Q: The target is a peptidase S24/S26A/S26B/S26C domain-containing protein from Flavobacteriaceae, possibly just one domain of it.

Target sequence: MDEIIHYKKKNKLSWNTLAECLPISGDSLRIAFKRNSVDQYYINTIKTHFEISNKIEQKKSSNTKEDNFKGIPSYTTDISNHIKTSFSDVLEIPEFYVNYKPFNDCTAYVNIYGDNMLPKYGNGDRLAIKQIFNLDVLIWGETYLVVTNGNANNLRTFKDVHPHKEFDKIILRATNPNYAGDIIINKTDILSMFIIKGKISHNFI

Starting nanobody, numbered sequentially along the chain: EVQLVESGGGLVQTGDSLRLSCAASGSTRSITIEAWFRQAPGKQRELVARVNFLMEPKYADFAKVRFTISRDTAKQTVYLQMSSLRPEDTAVYYCAVQAKSEIYWGQGTQVTVSS

This is the structural model for those sequences.
Amino acid sequence: MDEIIHYKKKNKLSWNTLAECLPISGDSLRIAFKRNSVDQYYINTIKTHFEISNKIEQKKSSNTKEDNFKGIPSYTTDISNHIKTSFSDVLEIPEFYVNYKPFNDCTAYVNIYGDNMLPKYGNGDRLAIKQIFNLDVLIWGETYLVVTNGNANNLRTFKDVHPHKEFDKIILRATNPNYAGDIIINKTDILSMFIIKGKISHNFI
Amino acid sequence: EVQLVESGGGLVQTGDSLRLSCAASGSTRSITIEAWFRQAPGKQRELVARVNFLMEPKYADFAKVRFTISRDTAKQTVYLQMSSLRPEDTAVYYCAVQAKSEIYWGQGTQVTVSS
């Protein structure tokens, strides 16, 4: 019981959230905890669902990826932009997590759509992306997710990155040669960039 | 793990502007959402604004016109620019981040708007 209370407090969960895996309400669960009358089956169900340890006296591991790591979040293409009034609405809820050790230094997995990056990336590929911070050491010809400000038309796009004759500019190009129109942008208009470390593809698409 | 340090709070007058800063350190590559919350005395903590890893902002209705969230990737810092401040904006302002399904909080910075 104490492990569940500690987990609830650490993660700022409501009783309703804890009870989501149970056939009782959050209020019923709260009352049962207060009275020390929680069914052991419910305790086990909560611990299994939230992966809560049975060892109270052990120091809880830090939030390192080695100790309690679920994997890297994979988001749907439409990361919601709507704001709601509750705390739970801050979270962009991932579709699932991917725990694949070679890509566990990545920021996220996201989908790519369309055929403009063929043959490198196809429609519906799920890409492991890793944020980069030093724009002076780009790997030319590699594909990046590029995020820009309004001066560069608020781009959120996957492109191959090529050098421009002016050091403060880069060229964004579709891999697919059937797509024309290089985009030239200033490095100062880039808000963030992500390199692709790998992909998950469906063979039948 | 992510560590958060807030700054920029203080006492200001109605109509003033104020910029809050939240510097992040540690596993900052894993951050997918950065947010500002506030809590006035006797009230529940409420979302003010958030920005995702694609730099897409969202605002609470009361903040849409007067407040701007932004992020400086090079400094690992998220900002809340508050303008046209009113006494009802008086609260403790908290920085929060989501990283790998966990949420990390700053200690908060007090903003007080006098009439």

A: All structures and binding effects here are model predictions, and experiments might show something different.

Q: Is the binder mutation K100R, in CDR3, expected to enhance or reduce affinity?

A: It is expected to enhance it greatly, and the variant becomes the baseline. Lysine rests against target F69. Arginine keeps that contact, reaches target I72, and hydrogen-bonds with the backbone of target N104, while its own backbone bonds to target Y97. Binder L54 also picks up target I79. The gain could come from these local contacts or from a broader settling of the binder.

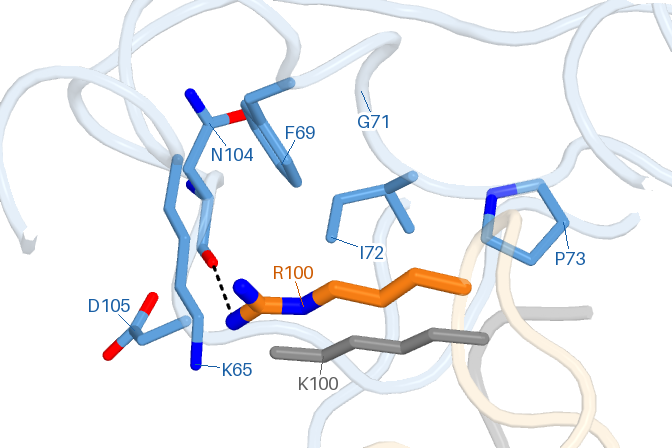
K100R near target F69, I72 and N104, with the old side chain gray, the new one orange and target residues blue. In every panel, a dashed line is a polar contact in that particular model; the text goes by what most predictions agree on, which may be fewer bonds.

Q: Is the L54F variant, in CDR2, worth pursuing for binding?

A: No, it is predicted to bind far worse. Binder L54 touches target I79, and its backbone hydrogen-bonds to target R156. With phenylalanine, the binder cannot be placed reliably. A rigid ring may be too bulky for this spot.

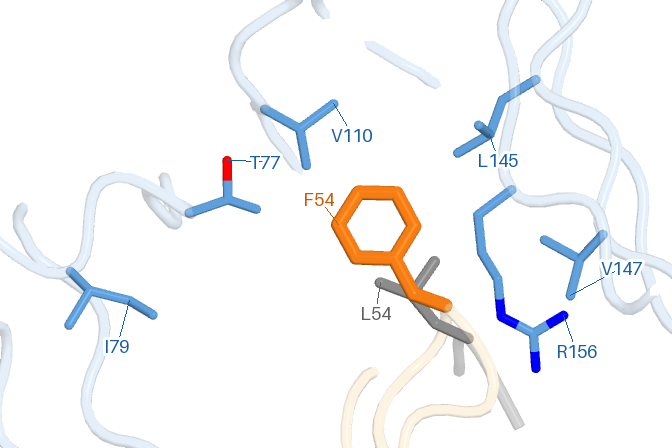
L54F beside target I79, V147 and R156.

Q: With R29K and I33A in CDR1, is the variant predicted to bind more tightly than the baseline?

A: No, much less tightly. Binder R29 lies along target K130, Q131 and F133 and hydrogen-bonds to the Q131 backbone. Lysine retains only the F133 contact and a backbone bond to target T107, so positive charge alone seems insufficient. Alanine at 33 gives up isoleucine's contact with target L91 and only grazes E92. Either loss could be responsible.

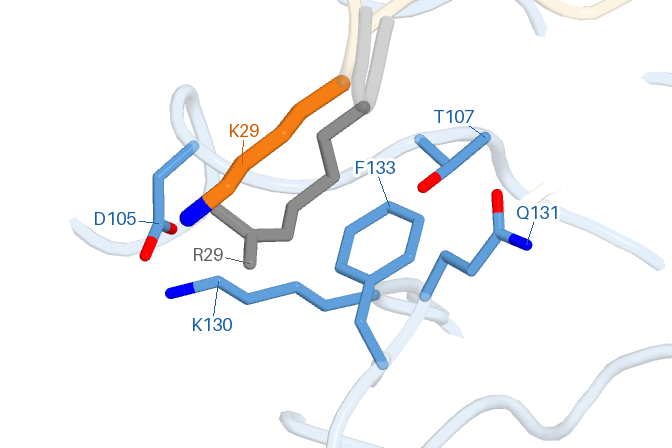
R29K among target T107, K130, Q131 and F133.

Q: Is this binder improved by S30G, Y59L and S101F?

A: It appears not; predicted binding worsens sharply, and no dependable complex emerges. In the baseline, binder S30 only brushes target T107, binder Y59 makes no lasting contact, and binder S101 sits against target K70 and Y97. A ring at 101 may crowd that site, though the other mutations could unsettle their loops.

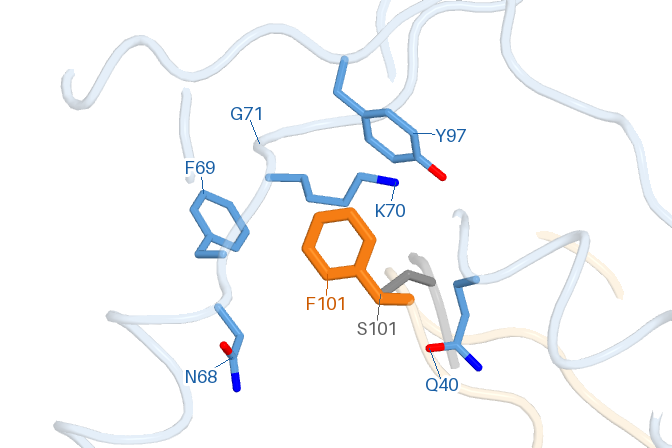
S101F near target F69, K70 and Y97.

Q: Could I33L and F53L cost the binder some of its grip?

A: Yes, the predicted grip loosens greatly, leaving the binder's placement uncertain. Binder F53 occupies a hydrophobic patch formed by target Y75, A108, V110, I129 and F194, which leucine probably fills less well than a flat ring. I33L also reshapes the side chain next to target L91 and E92, so the blame cannot be assigned.

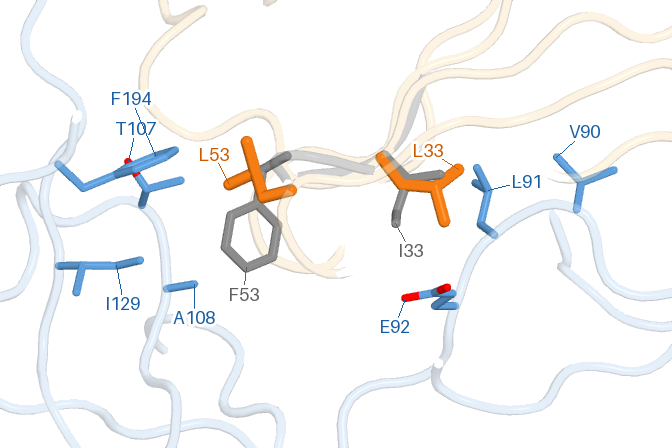
F53L and I33L, laid onto the earlier design's pose, near target L91, E92, A108, I129 and F194.

Q: Are R29G, I33Y and R50I expected to enhance or reduce affinity?

A: They are expected to reduce it. Glycine at 29 keeps only the backbone bond to target T107, and isoleucine at 50 trades a salt bridge with target E92 for contact with target F87. Tyrosine at 33 also reaches F87, but the binder shifts and its T32 leaves target Y75. The added hydrophobic contact apparently does not repay these losses.

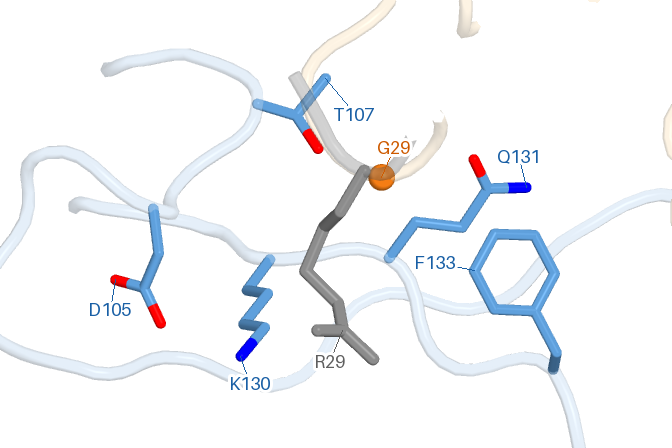
R29G beside target T107, K130, Q131 and F133.

Q: Is the variant with I33V and M55F worth pursuing?

A: Yes, it is predicted to bind better and becomes the baseline. Both positions keep their partners: binder V33 meets target L91 and E92, while binder F55 meets target V147 and L191 and retains its backbone bond to target R156. The binder moves, bringing its A35 against L91. The ring may cover its hydrophobic site better than methionine, but the contacts do not show which mutation helps.

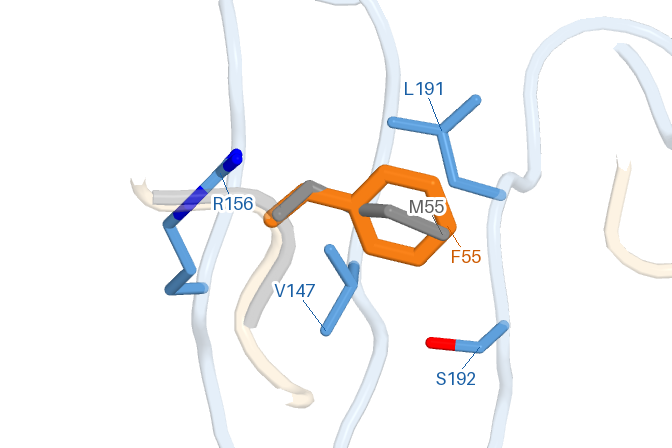
M55F near target V147, R156 and L191, with the old binder laid onto the new pose.

Q: Do L54G, F55K and K58I, all in CDR2, give tighter predicted binding than the baseline?

A: No, far weaker, with no trustworthy placement. Glycine loosens a backbone that bonds to target R156, lysine brings charge to the hydrophobic site at target V147 and L191, and isoleucine replaces a lysine touching target I83. Any of these might destabilize the interface.

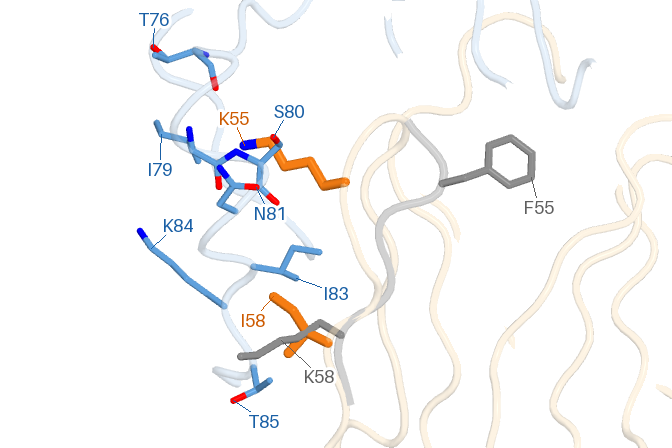
F55K and K58I, laid onto the earlier design's pose, near target I79, N81 and I83.

Q: Is this binder improved by F55R and I103E?

A: It appears not; computed binding falls steeply. Binder R55 abandons target V147, L191 and R156, instead touching target I79 and forming a salt bridge with E92. In CDR3, position 103 moves from target V90 to F87, and binder V33, A35 and F37 all lose target L91. A new salt bridge seems poor compensation for putting charges at hydrophobic positions.

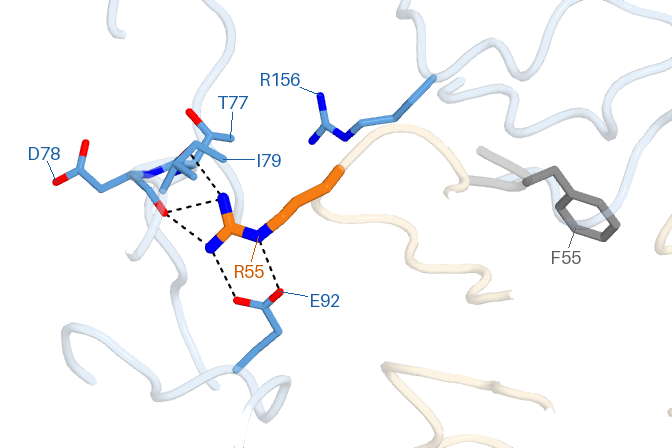
F55R near target I79, E92 and R156, with the old binder laid onto the new pose.

Q: Could T32L, P57I and I103V cost the binder some grip?

A: No, the predicted grip tightens, and this becomes the baseline. Binder L32 gives up threonine's hydrogen bond to target Y75 but still lies against Y75 and T107, and adds target P73. Binder V103 touches target L91 as well as V90, while position 57 stays off the target. As the binder shifts, its F37 gains target D89 and V90, and its V33 moves from L91 to V90. Better nonpolar fit plausibly helps, though no mutation earns individual credit.

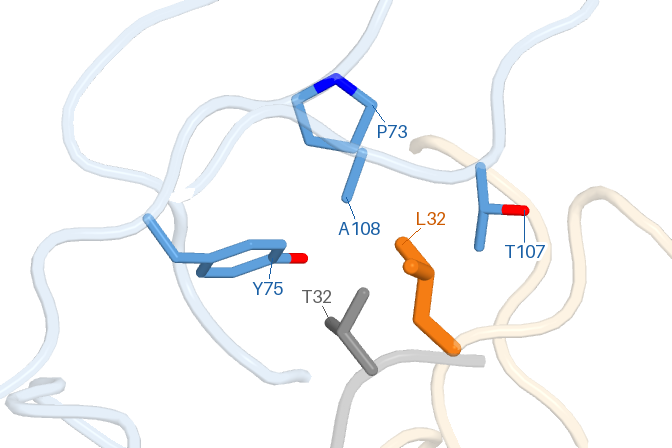
T32L beside target P73, Y75 and T107.

Q: Are F55L and A96S expected to enhance or reduce affinity?

A: They are expected to reduce it greatly. Binder L55 keeps the ring's partners, target V147, L191 and R156, while serine at 96 loses alanine's faint contact with target V90. Those local changes hardly explain the drop. The binder also shifts, pulling its R29 from target T107 and K130 and its F37 from target D89.

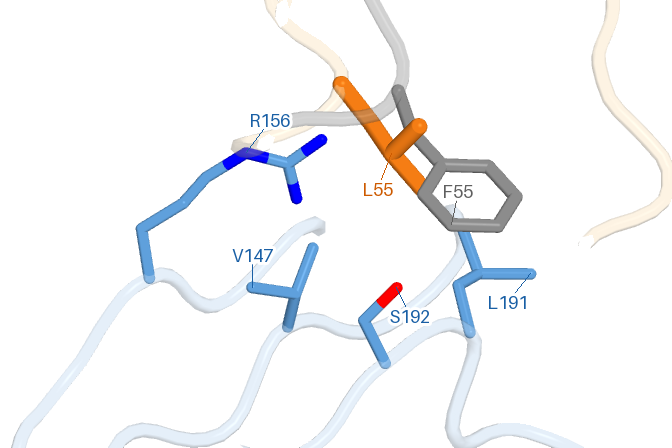
F55L among target V147, R156, L191 and S192.

Q: Is the variant with R29D, E56N and R100M worth pursuing?

A: No, it is predicted to bind much worse. Aspartate at 29 loses all steady contact, although its charge might seem to suit target K130. Binder E56 hydrogen-bonds to target H82 and the I83 backbone, and asparagine keeps neither bond. Methionine at 100 still touches target F69 and I72 but drops the bond to N104. With the binder also moving, these effects cannot be separated.

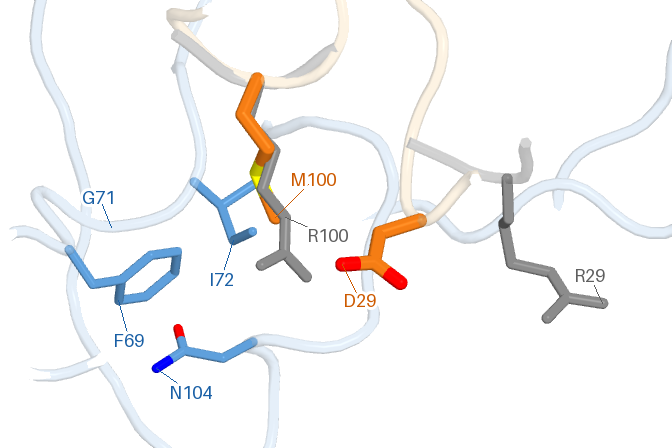
R29D and R100M, with target F69, I72 and N104 drawn and the old binder laid onto the new pose.

Q: With F55I and E56L, is the variant predicted to bind more tightly than the baseline?

A: No, much less tightly. Binder I55 still meets target V147 and L191. Leucine at 56 touches target I83 and R156 and removes a negative charge near target E92, but cannot make glutamate's hydrogen bonds. Binder R29 also loses target T107 and K130. The missing bonds, the missing ring or both may be at fault.

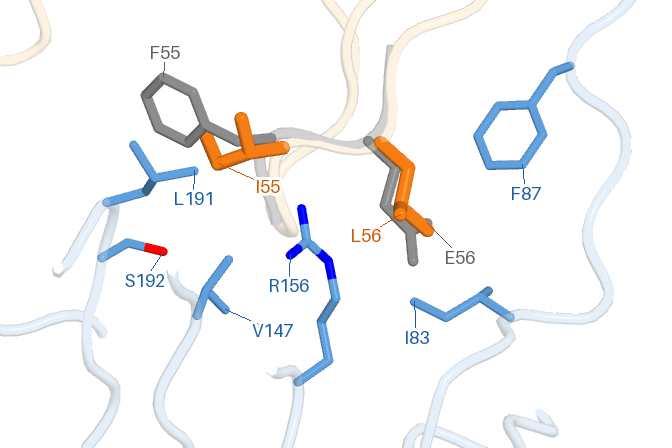
E56L and F55I near target I83, V147, R156 and L191, with the old binder laid onto the new pose.

Q: Is this binder improved by E34M and S101A?

A: It appears so; predicted binding improves, and the variant becomes the baseline. Binder position 34 makes no steady target contact either way, and alanine at 101 touches target Y97 just as serine does. Elsewhere, binder R29 regains contact with target Q131, and the backbone of binder F53 bonds to target S192. The benefit may be indirect, perhaps through loop shape.

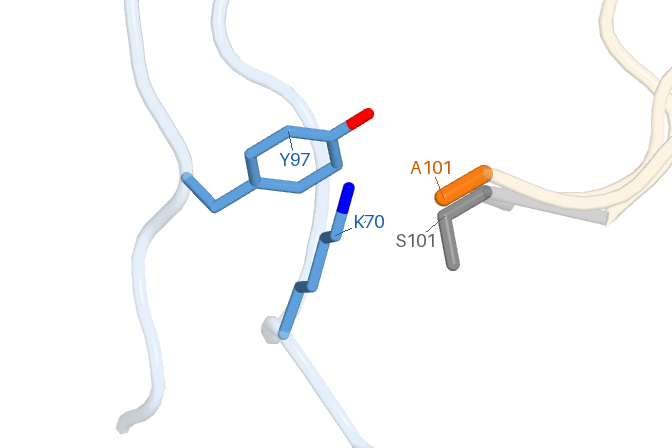
S101A near target K70 and Y97, with the old binder laid onto the new pose.

Q: Could R100G cost the binder some grip?

A: No, the predicted grip stays about the same, and the baseline is kept. Glycine loses arginine's contacts with target F69, I72 and N104. They therefore seem dispensable in this design, and may not be the explanation for the gain in the first step.

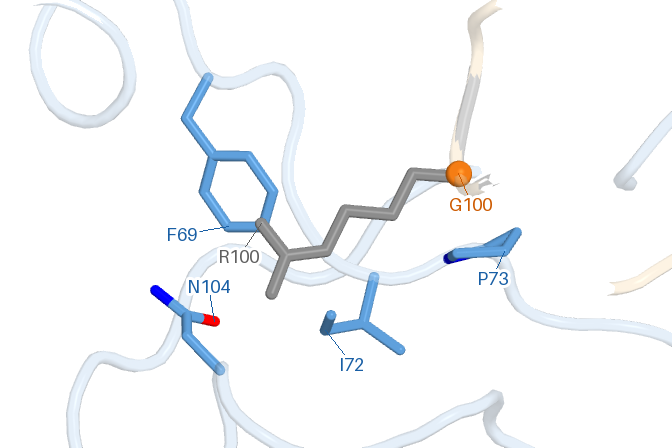
R100G beside target F69, I72 and N104.

Q: Are E56L and Q98M expected to enhance or reduce affinity?

A: They are expected to reduce it. Binder L56 leaves target H82 and I83 for F87 and L91. In CDR3, methionine loses glutamine's contact with target L91 and its bond to the target E92 backbone. The binder shifts, with its L32 leaving target Y75 and its F37 leaving target D89 and V90. These polar side chains probably help hold it in register.

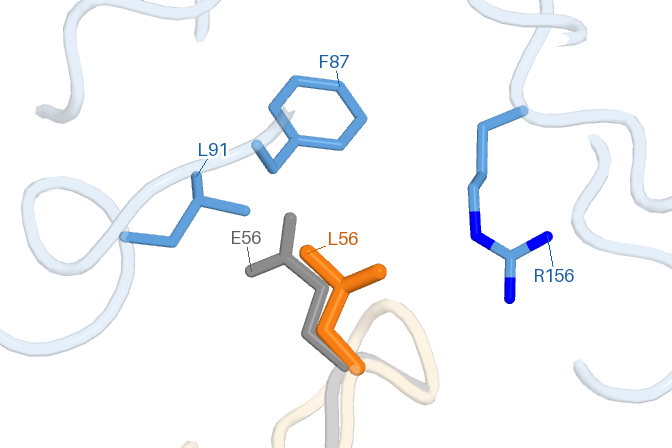
E56L near target F87, L91 and R156, with the old binder laid onto the new pose.

Q: Is the variant with S27N and V33F worth pursuing?

A: No, it is predicted to bind far worse. Binder position 27 stays away from the target. Valine at 33 touches target V90, whereas phenylalanine finds no steady partner, and binder F37 and R50 lose V90 too as the binder moves. The ring may displace this part of the interface, though an effect of S27N is not excluded.

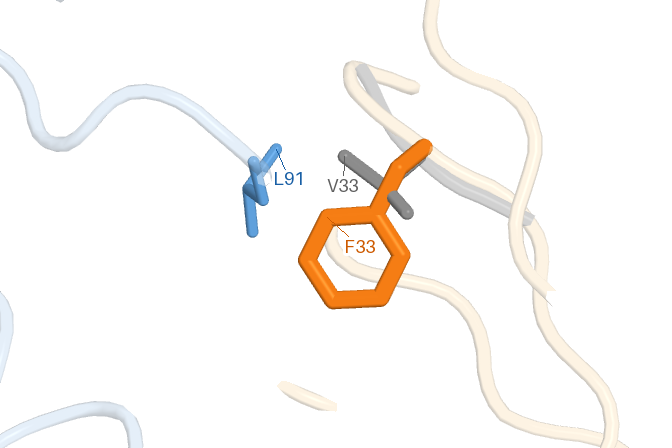
V33F near target L91, with the old binder laid onto the new pose.

Q: Do R29N, I31V and F55P give tighter predicted binding than the baseline?

A: No, much weaker. Asparagine at 29 loses arginine's contacts with target T107, K130, Q131 and F133, and valine at 31 loses a marginal one with T107. Binder P55 keeps target L191 and the backbone bond to R156, but no longer reaches V147 or S192. In the shifted complex, binder F53 also leaves target I83 and V110, suggesting that several anchors weaken together.

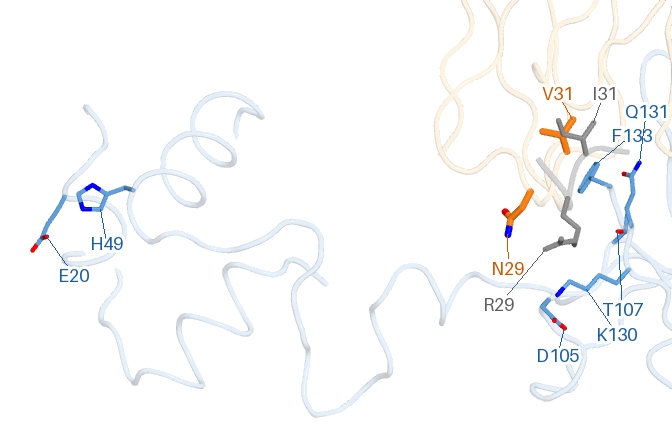
R29N and I31V near target T107, K130, Q131 and F133.

Q: Which design is best overall?

A: The baseline carrying T32L, I33V, E34M, M55F, P57I, K100R, S101A and I103V, which is predicted to bind far better than the starting nanobody.

Its sequence: EVQLVESGGGLVQTGDSLRLSCAASGSTRSILVMAWFRQAPGKQRELVARVNFLFEIKYADFAKVRFTISRDTAKQTVYLQMSSLRPEDTAVYYCAVQARAEVYWGQGTQVTVSS

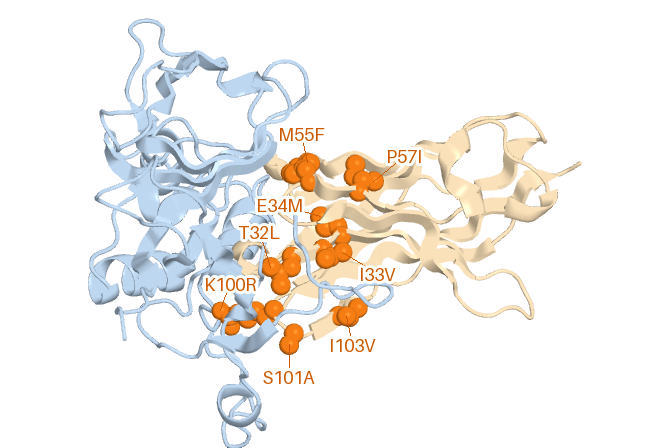
The whole final complex, with the target pale blue, the binder pale orange and side chains that differ from the start as orange spheres.

Q: What does this target want from a binder?

A: The predictions favor a hydrophobic center in CDR2: binder F53 against target Y75, A108, V110 and F194, binder F55 against target V147 and L191, and leucine between them, with backbone bonds to target R156 and S192. They also favor binder L32 beside target P73 and Y75, and compact V33 and V103 joining framework F37 around target V90.

Polar anchors appear to position these patches. Binder R29 reaches target Q131 and F133, E56 bonds to target H82 and I83, and R50 and Q98 engage target E92. Binder position 100 accepts either arginine or glycine, and a small residue suits 101.

The predictions disfavor a ring at binder position 54, and variants with rings at 33 or 101, charged or aliphatic replacements for F55, or substitutions of those polar anchors also fare worse. Apart from L54F, these warnings come from combined mutations, so each is an inference about its position.